User: How does this starting antibody Fv sit on its target, the sporulation protein YqfC from Eubacteriales?

Target: MAIKAARAVELPIDFVAGMVHLDFSGNREVVVEGCRGVLEYDENIVCIDTGKMKVRFLGRDLAIRNYIDKSITVSGFINSVEFLT

Starting design: VH: EVQLVESGGGLVQPGGSLRLSCEASEITSLPHMDNWVRQAPGKGLEWVSIIDFDGSTNYADSVKGRFTISRDNSKNTMYLQMNSLRAEDTAVYYCARKGLFQPIAFWGQGTLVTVSS VL: QSVLTQPPSVSAAPGQKVTISCSGSSSNIGRYDVSWYQQLPGTAPKLLIYDNDERPSGIPDRFSGSKSGTSATLGITGLQTGDEADYYCGTYDSSLNGWVFGGGTKLTVL

The predicted pose of the binder on its target:
Amino acid sequence: MAIKAARAVELPIDFVAGMVHLDFSGNREVVVEGCRGVLEYDENIVCIDTGKMKVRFLGRDLAIRNYIDKSITVSGFINSVEFLT
Amino acid sequence: EVQLVESGGGLVQPGGSLRLSCEASEITSLPHMDNWVRQAPGKGLEWVSIIDFDGSTNYADSVKGRFTISRDNSKNTMYLQMNSLRAEDTAVYYCARKGLFQPIAFWGQGTLVTVSS
Amino acid sequence: QSVLTQPPSVSAAPGQKVTISCSGSSSNIGRYDVSWYQQLPGTAPKLLIYDNDERPSGIPDRFSGSKSGTSATLGITGLQTGDEADYYCGTYDSSLNGWVFGGGTKLTVL
Repeated sequence: MAIKAARAVELPIDFVAGMVHLDFSGNREVVVEGCRGVLEYDENIVCIDTGKMKVRFLGRDLAIRNYIDKSITVSGFINSVEFLT
Repeated sequence: EVQLVESGGGLVQPGGSLRLSCEASEITSLPHMDNWVRQAPGKGLEWVSIIDFDGSTNYADSVKGRFTISRDNSKNTMYLQMNSLRAEDTAVYYCARKGLFQPIAFWGQGTLVTVSS
Repeated sequence: QSVLTQPPSVSAAPGQKVTISCSGSSSNIGRYDVSWYQQLPGTAPKLLIYDNDERPSGIPDRFSGSKSGTSATLGITGLQTGDEADYYCGTYDSSLNGWVFGGGTKLTVL
């Protein structure tokens, strides 16, 4: 079994071996859980490494607002989301 | 690969001040955090301070109120202003960089600060 | 005293295996991924292991890491004299809102 040790009990997503979770508020904000790092970053592109896949947001006025406990909040006008392997 | 170079170390008396600089070899748009980590002679690594991607700062309790970290992105340089220096601040000071949710991975060569009467 | 506890020294002969322990708490190792650093004499620390068990490019597979509960372990097999160094574990600590390191372990290859 290659599952890493469980994190805090309040994070049940941790039981799903590295599953990425996206929580959108319309097209103006997304909370990304399961982040390992940021691969591209400017006002038009935010690309996030989640281990199994990369998640690329395209749009305008994009910015990272919060980043804690493998969770990133991206704000701005999100036009598209790409899932890259 | 980014290279980090510290400067500004030297000999200073207790109660004195010193400003360290850390220059990065290249500019990046990627989110990063810059840190100071120190190592007293013959001792282990001690985290000192961070300046976060958004410009917010934090400090080890041992230096709060005496040290101030800052950054000038136009010069690709980070600073540590050290005031009210004490003998226990004697150490090699490293600047070190990490990305979001990544470890401290890039280290400079260090600069020696000696606080002695 | 360091927030993370490591043995002060370990030793073994060339070709043998050692492990280096790192003991923490729920506010650090129990929550956050662990990194290991190698510091050769007179040099800056170098990242050896990250995310508990991942190796950066250029680190040989005889270096390994693991984490269980509030403890982490660095493993080194096939010991070489060039492995003599100080080894540090490091991670984030939520109660201190900052990074913490172990006190370091001096590896001697006899």

Advisor: Every structure and binding effect here is inferred by computation rather than observed. Numbering is sequential along each chain; H: and L: mark the binder's heavy and light chains, and unprefixed residues are the target's.

The site is mostly strands. In CDR-H3, H:L100 rests against V38, I64 and Y67, while H:F101 reaches C35, R36 and much of the stretch from Y67 to I72. H:M33, H:D52, H:F53 and H:D54 gather around Y67. H:S29 hydrogen-bonds to the Y41 backbone, with H:L30 and H:P31 packing alongside. L:D33 and L:D51 form salt bridges with K70 and R36, respectively. Each round starts from the template, the best design so far.

User: I'd welcome your opinion on whether M to W at position H:33 plus D to W at L:51 pushes affinity up or down.

Advisor: Down sharply, by prediction. No reliable pose emerges. Crowding near Y67 and losing the R36 salt bridge are both plausible causes.

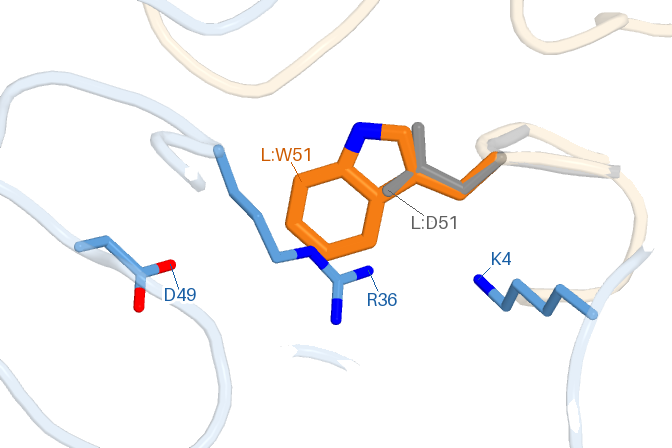
D to W at L:51 is overlaid on the template's pose near K4, R36 and D49, with the old side chain gray, the new orange and target residues blue. Only one of the repeated predictions is pictured each time, with dashes for its possible hydrogen bonds; a bond that most other predictions lack is treated as absent in the text.

User: I'm curious whether S to F at H:29, P to M at H:31, F to E at H:101 and Y to V at L:32 leave the target bound more firmly.

Advisor: No, far less firmly in the model, which cannot place the binder confidently. Trading the extensively packed H:F101 ring for a charge is a likely cost, though these substitutions cannot be separated.

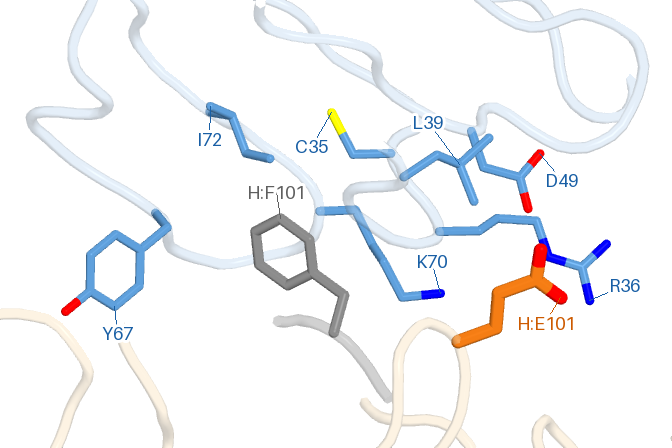
F to E at H:101 is overlaid on the template's pose near C35, Y67 and I72.

User: Statement: P to H at H:31, D to L at H:52, and D to Y at both L:33 and L:51 would impair recognition. True?

Advisor: True, recognition is predicted to suffer. The tyrosines gain packing and backbone hydrogen bonds but give up both salt bridges. H:L52 cannot hydrogen-bond to Y67, and the pose shifts, costing H:S29 and H:L30 their original contacts.

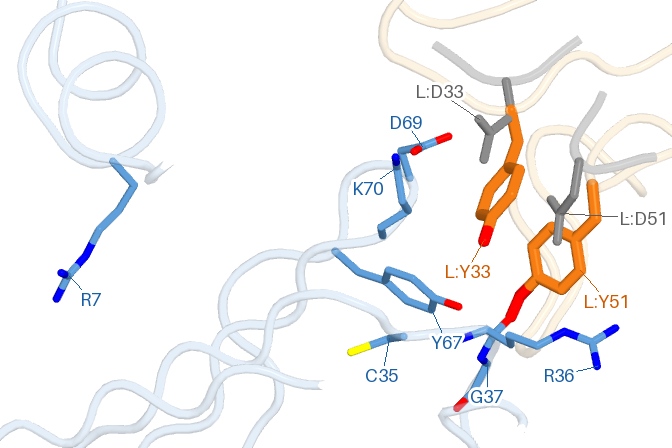
D to Y at L:33 and L:51 is shown with R36, G37, D69 and K70.

User: Is D to Y at H:52 with K to R at H:98 an upgrade?

Advisor: No, a large predicted downgrade, without a dependable pose. H:D52 hydrogen-bonds to Y67 in the template, whereas H:K98 has no steady contact, so tyrosine's bulk is the readier suspect.

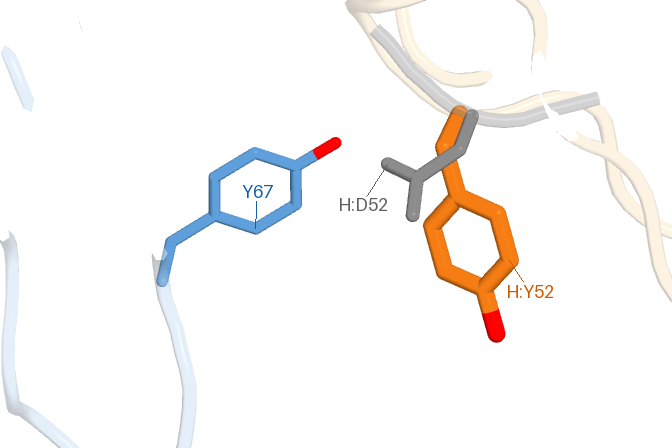
D to Y at H:52 is overlaid on the template's pose beside Y67.

User: Classify the effect on binding of D to F at H:52 with G to M at L:30: increased, decreased or unchanged.

Advisor: Decreased, as computed. Phenylalanine still lies against Y67 but lacks the hydrogen bond, which may explain the decline. Position L:30 makes no steady contact either way.

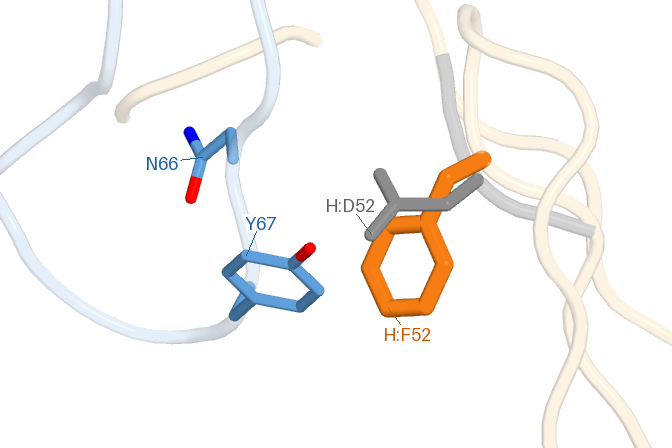
D to F at H:52 appears near N66 and Y67, with the template overlaid on the new pose.

User: Would D to W at H:52 with Y to M at L:32 be worth keeping?

Advisor: No, predicted binding declines steeply, and the pose is uncertain. L:Y32 only grazes D69 in the template, so suspicion again falls on a large ring at H:52.

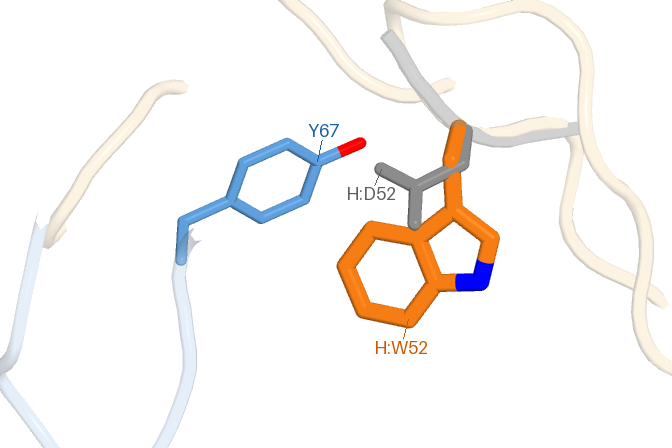
D to W at H:52 is overlaid on the template's pose beside Y67.

User: Does S to L at H:29 with L to I at H:30 push affinity up or down?

Advisor: Far down, the prediction says, with no trustworthy pose. Leucine may forfeit serine's bond to Y41, and isoleucine's different branching may fit L39 and E40 poorly.

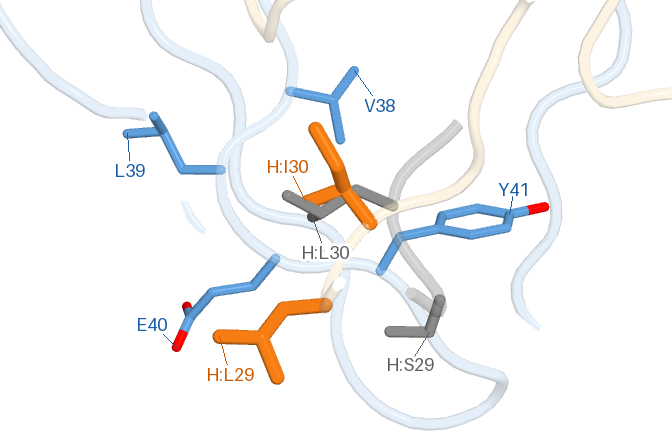
S to L at H:29 and L to I at H:30 are overlaid on the template's pose along V38 to Y41.

User: I'm curious whether L to I at H:100 with D to E at L:51 holds the target more firmly.

Advisor: Yes, much more firmly by prediction, and this becomes the template. H:I100 keeps V38 and Y67 and contacts I72 in place of I64. The longer L:E51 retains the R36 salt bridge, and H:Q102 gains a hydrogen bond to the R36 backbone as H:F101 leaves that residue. Better hydrophobic fit and longer reach could both contribute.

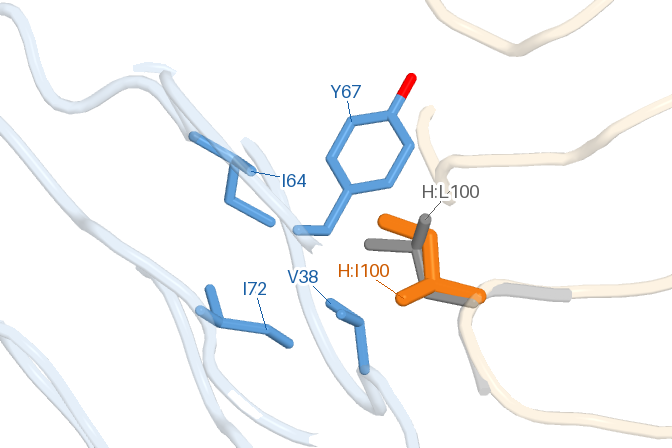
L to I at H:100 is shown among V38, I64, Y67 and I72.

User: Statement: D to F at H:52, D to S at H:54, F to G at H:101 and E to G at L:51 would impair recognition. True?

Advisor: True, modelled recognition is badly impaired. The glycines remove the broad packing at H:101 and the salt bridge at L:51, while H:S29 and H:Q102 lose their hydrogen bonds. L:E54 picks up R36, apparently too little compensation.

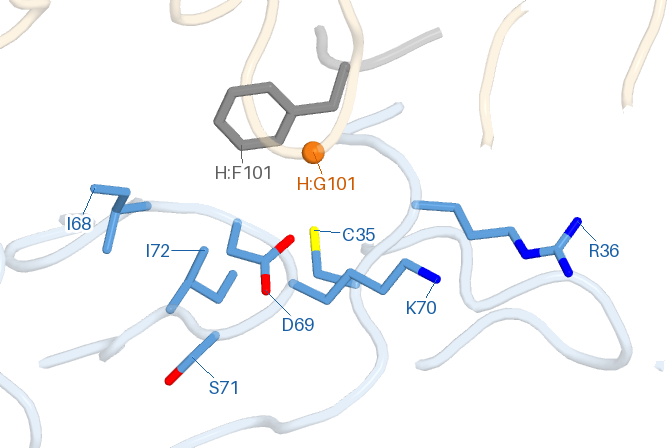
F to G at H:101 is shown with C35, R36 and I68 through I72.

User: Is D to M at H:54 with E to Y at L:51 an upgrade?

Advisor: No, more of a predicted sidegrade, so the template stays. In a shifted pose, methionine settles against Y67, and tyrosine lies along R36 and bonds to its backbone. L:E54 takes over the salt bridge, which may cushion the loss of L:E51.

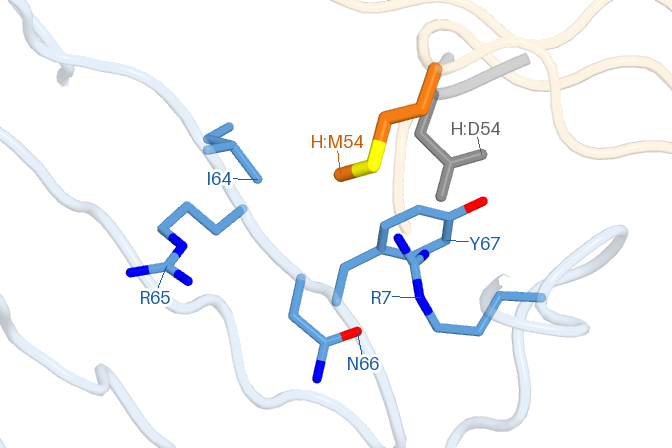
D to M at H:54 appears near I64 through Y67, with the template overlaid on the new pose.

User: Classify the effect on binding of M to F at H:33, S to K at H:56, A to E at H:105 and W to M at L:99.

Advisor: Increased, as computed, and all four enter the template. Only H:F33 touches the target steadily, meeting Y67 as methionine does. An aromatic partner may suit that tyrosine, but H:D52 and H:F53 each lose some packing, so the contacts do not clearly explain the gain.

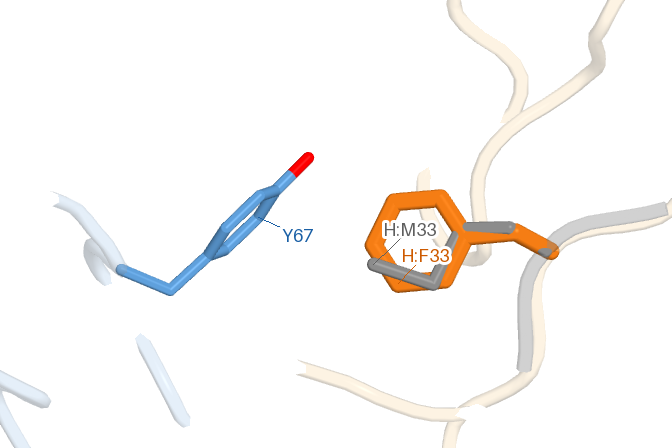
M to F at H:33 is shown beside Y67.

User: If S to T at H:29 and F to Y at H:53 were adopted, would they be worth keeping?

Advisor: No, expected binding declines. Threonine preserves the Y41 bond, and tyrosine keeps the I64 and Y67 packing while adding a bond to the I64 backbone. The contacts leave this loss unexplained.

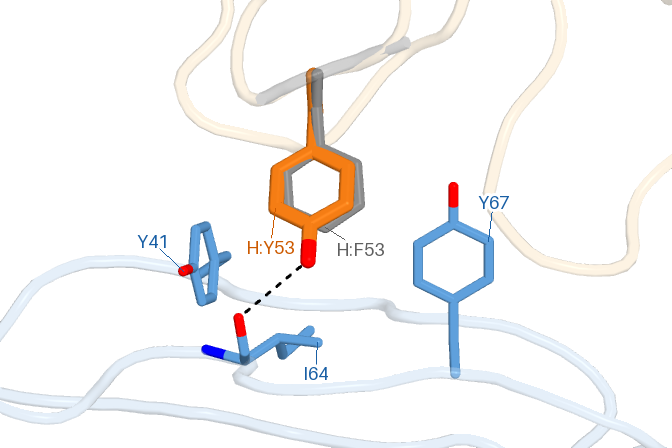
F to Y at H:53 is shown with Y41, I64 and Y67.

User: Does affinity go up or down with D to H at H:52, G to L at H:99, I to L at H:100 and E to D at L:51?

Advisor: Down, by prediction. Two substitutions undo an earlier winning pair: H:L100 loses I72, and L:D51 here loses the R36 salt bridge. H:F101 slips from Y67 and I68 toward R36 and G37. Histidine keeps the Y67 hydrogen bond, and H:L99 makes no steady contact.

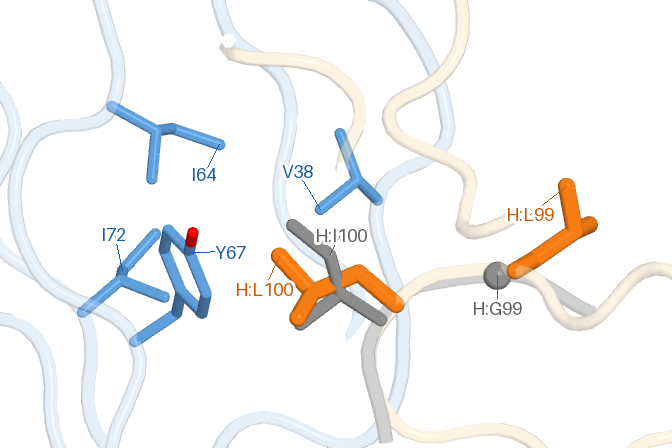
I to L at H:100 and G to L at H:99 are shown with V38, I64, Y67 and I72.

User: Does D to H at H:52 with Y to T at L:32 leave the target bound more firmly?

Advisor: Yes, more firmly in the model, and both are carried forward. Histidine adds packing against Y67 while preserving the hydrogen bond. H:D54 also engages Y67, and H:F53 regains Y41. Position L:32 has no steady contact before or after, so histidine is the likelier contributor, although no round isolates it.

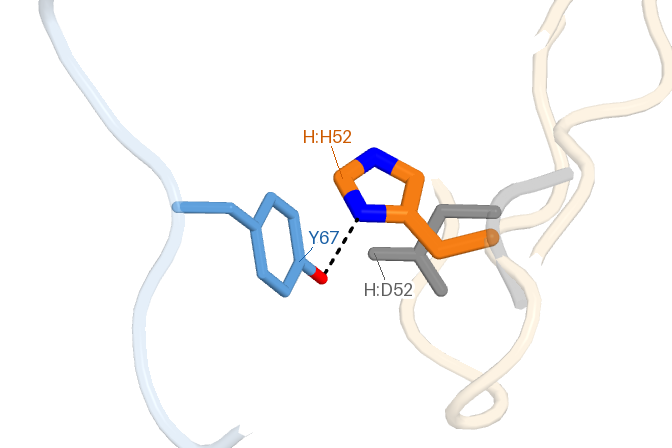
D to H at H:52 is shown beside Y67.

User: Statement: L to T at H:30 with F to P at H:101 would impair recognition. True?

Advisor: True, predicted recognition falls heavily, leaving no convincing pose. Proline probably cannot cover phenylalanine's patch and may distort the loop, while threonine offers L39 and E40 less nonpolar surface.

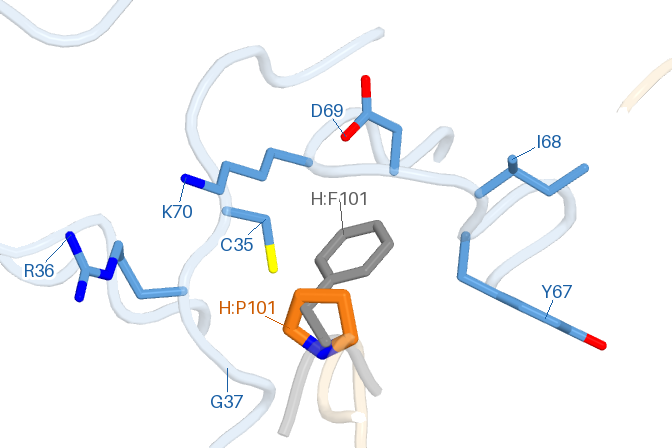
F to P at H:101 is shown with C35, R36, Y67, I68 and K70.

User: Which design is best overall, and what does this target want?

Advisor: The round fourteen template, with far better predicted binding than the start and a confidently modelled interface: VH: EVQLVESGGGLVQPGGSLRLSCEASEITSLPHFDNWVRQAPGKGLEWVSIIHFDGKTNYADSVKGRFTISRDNSKNTMYLQMNSLRAEDTAVYYCARKGIFQPIEFWGQGTLVTVSS VL: QSVLTQPPSVSAAPGQKVTISCSGSSSNIGRTDVSWYQQLPGTAPKLLIYENDERPSGIPDRFSGSKSGTSATLGITGLQTGDEADYYCGTYDSSLNGMVFGGGTKLTVL

It carries H:F33, H:H52, H:K56, H:I100, H:E105, L:T32, L:E51 and L:M99.

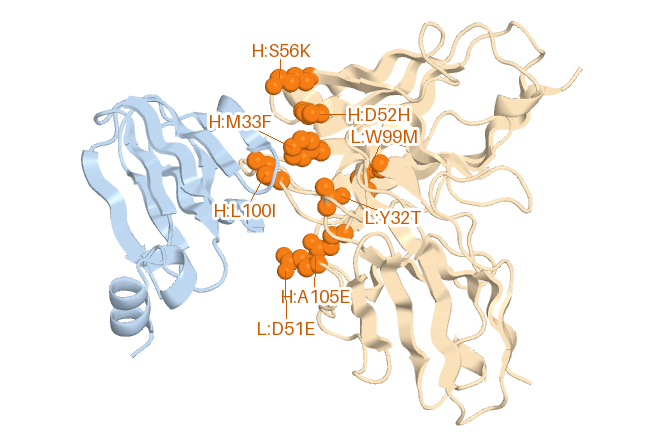
The final complex shows the target pale blue, the binder pale orange and side chains differing from the start as orange spheres.

Because the substitutions come in groups, preferences at single positions are inferences. The predictions favor a hydrophobic CDR-H3, with isoleucine at H:100 against V38, I64, Y67 and I72, and phenylalanine at H:101. Around Y67, they favor phenylalanines at H:33 and H:53 and a modestly sized hydrogen-bonding residue, preferably histidine, at H:52. They also favor keeping H:S29, H:L30 and H:P31 along V38 to Y41, and complementary charges: L:E51 for R36, L:D33 for K70 and L:R31 for D69.

They disfavor replacing H:F101 with glutamate, glycine or proline, putting leucine or a large aromatic at H:52, enlarging H:S29, and leaving R36 without an acidic partner.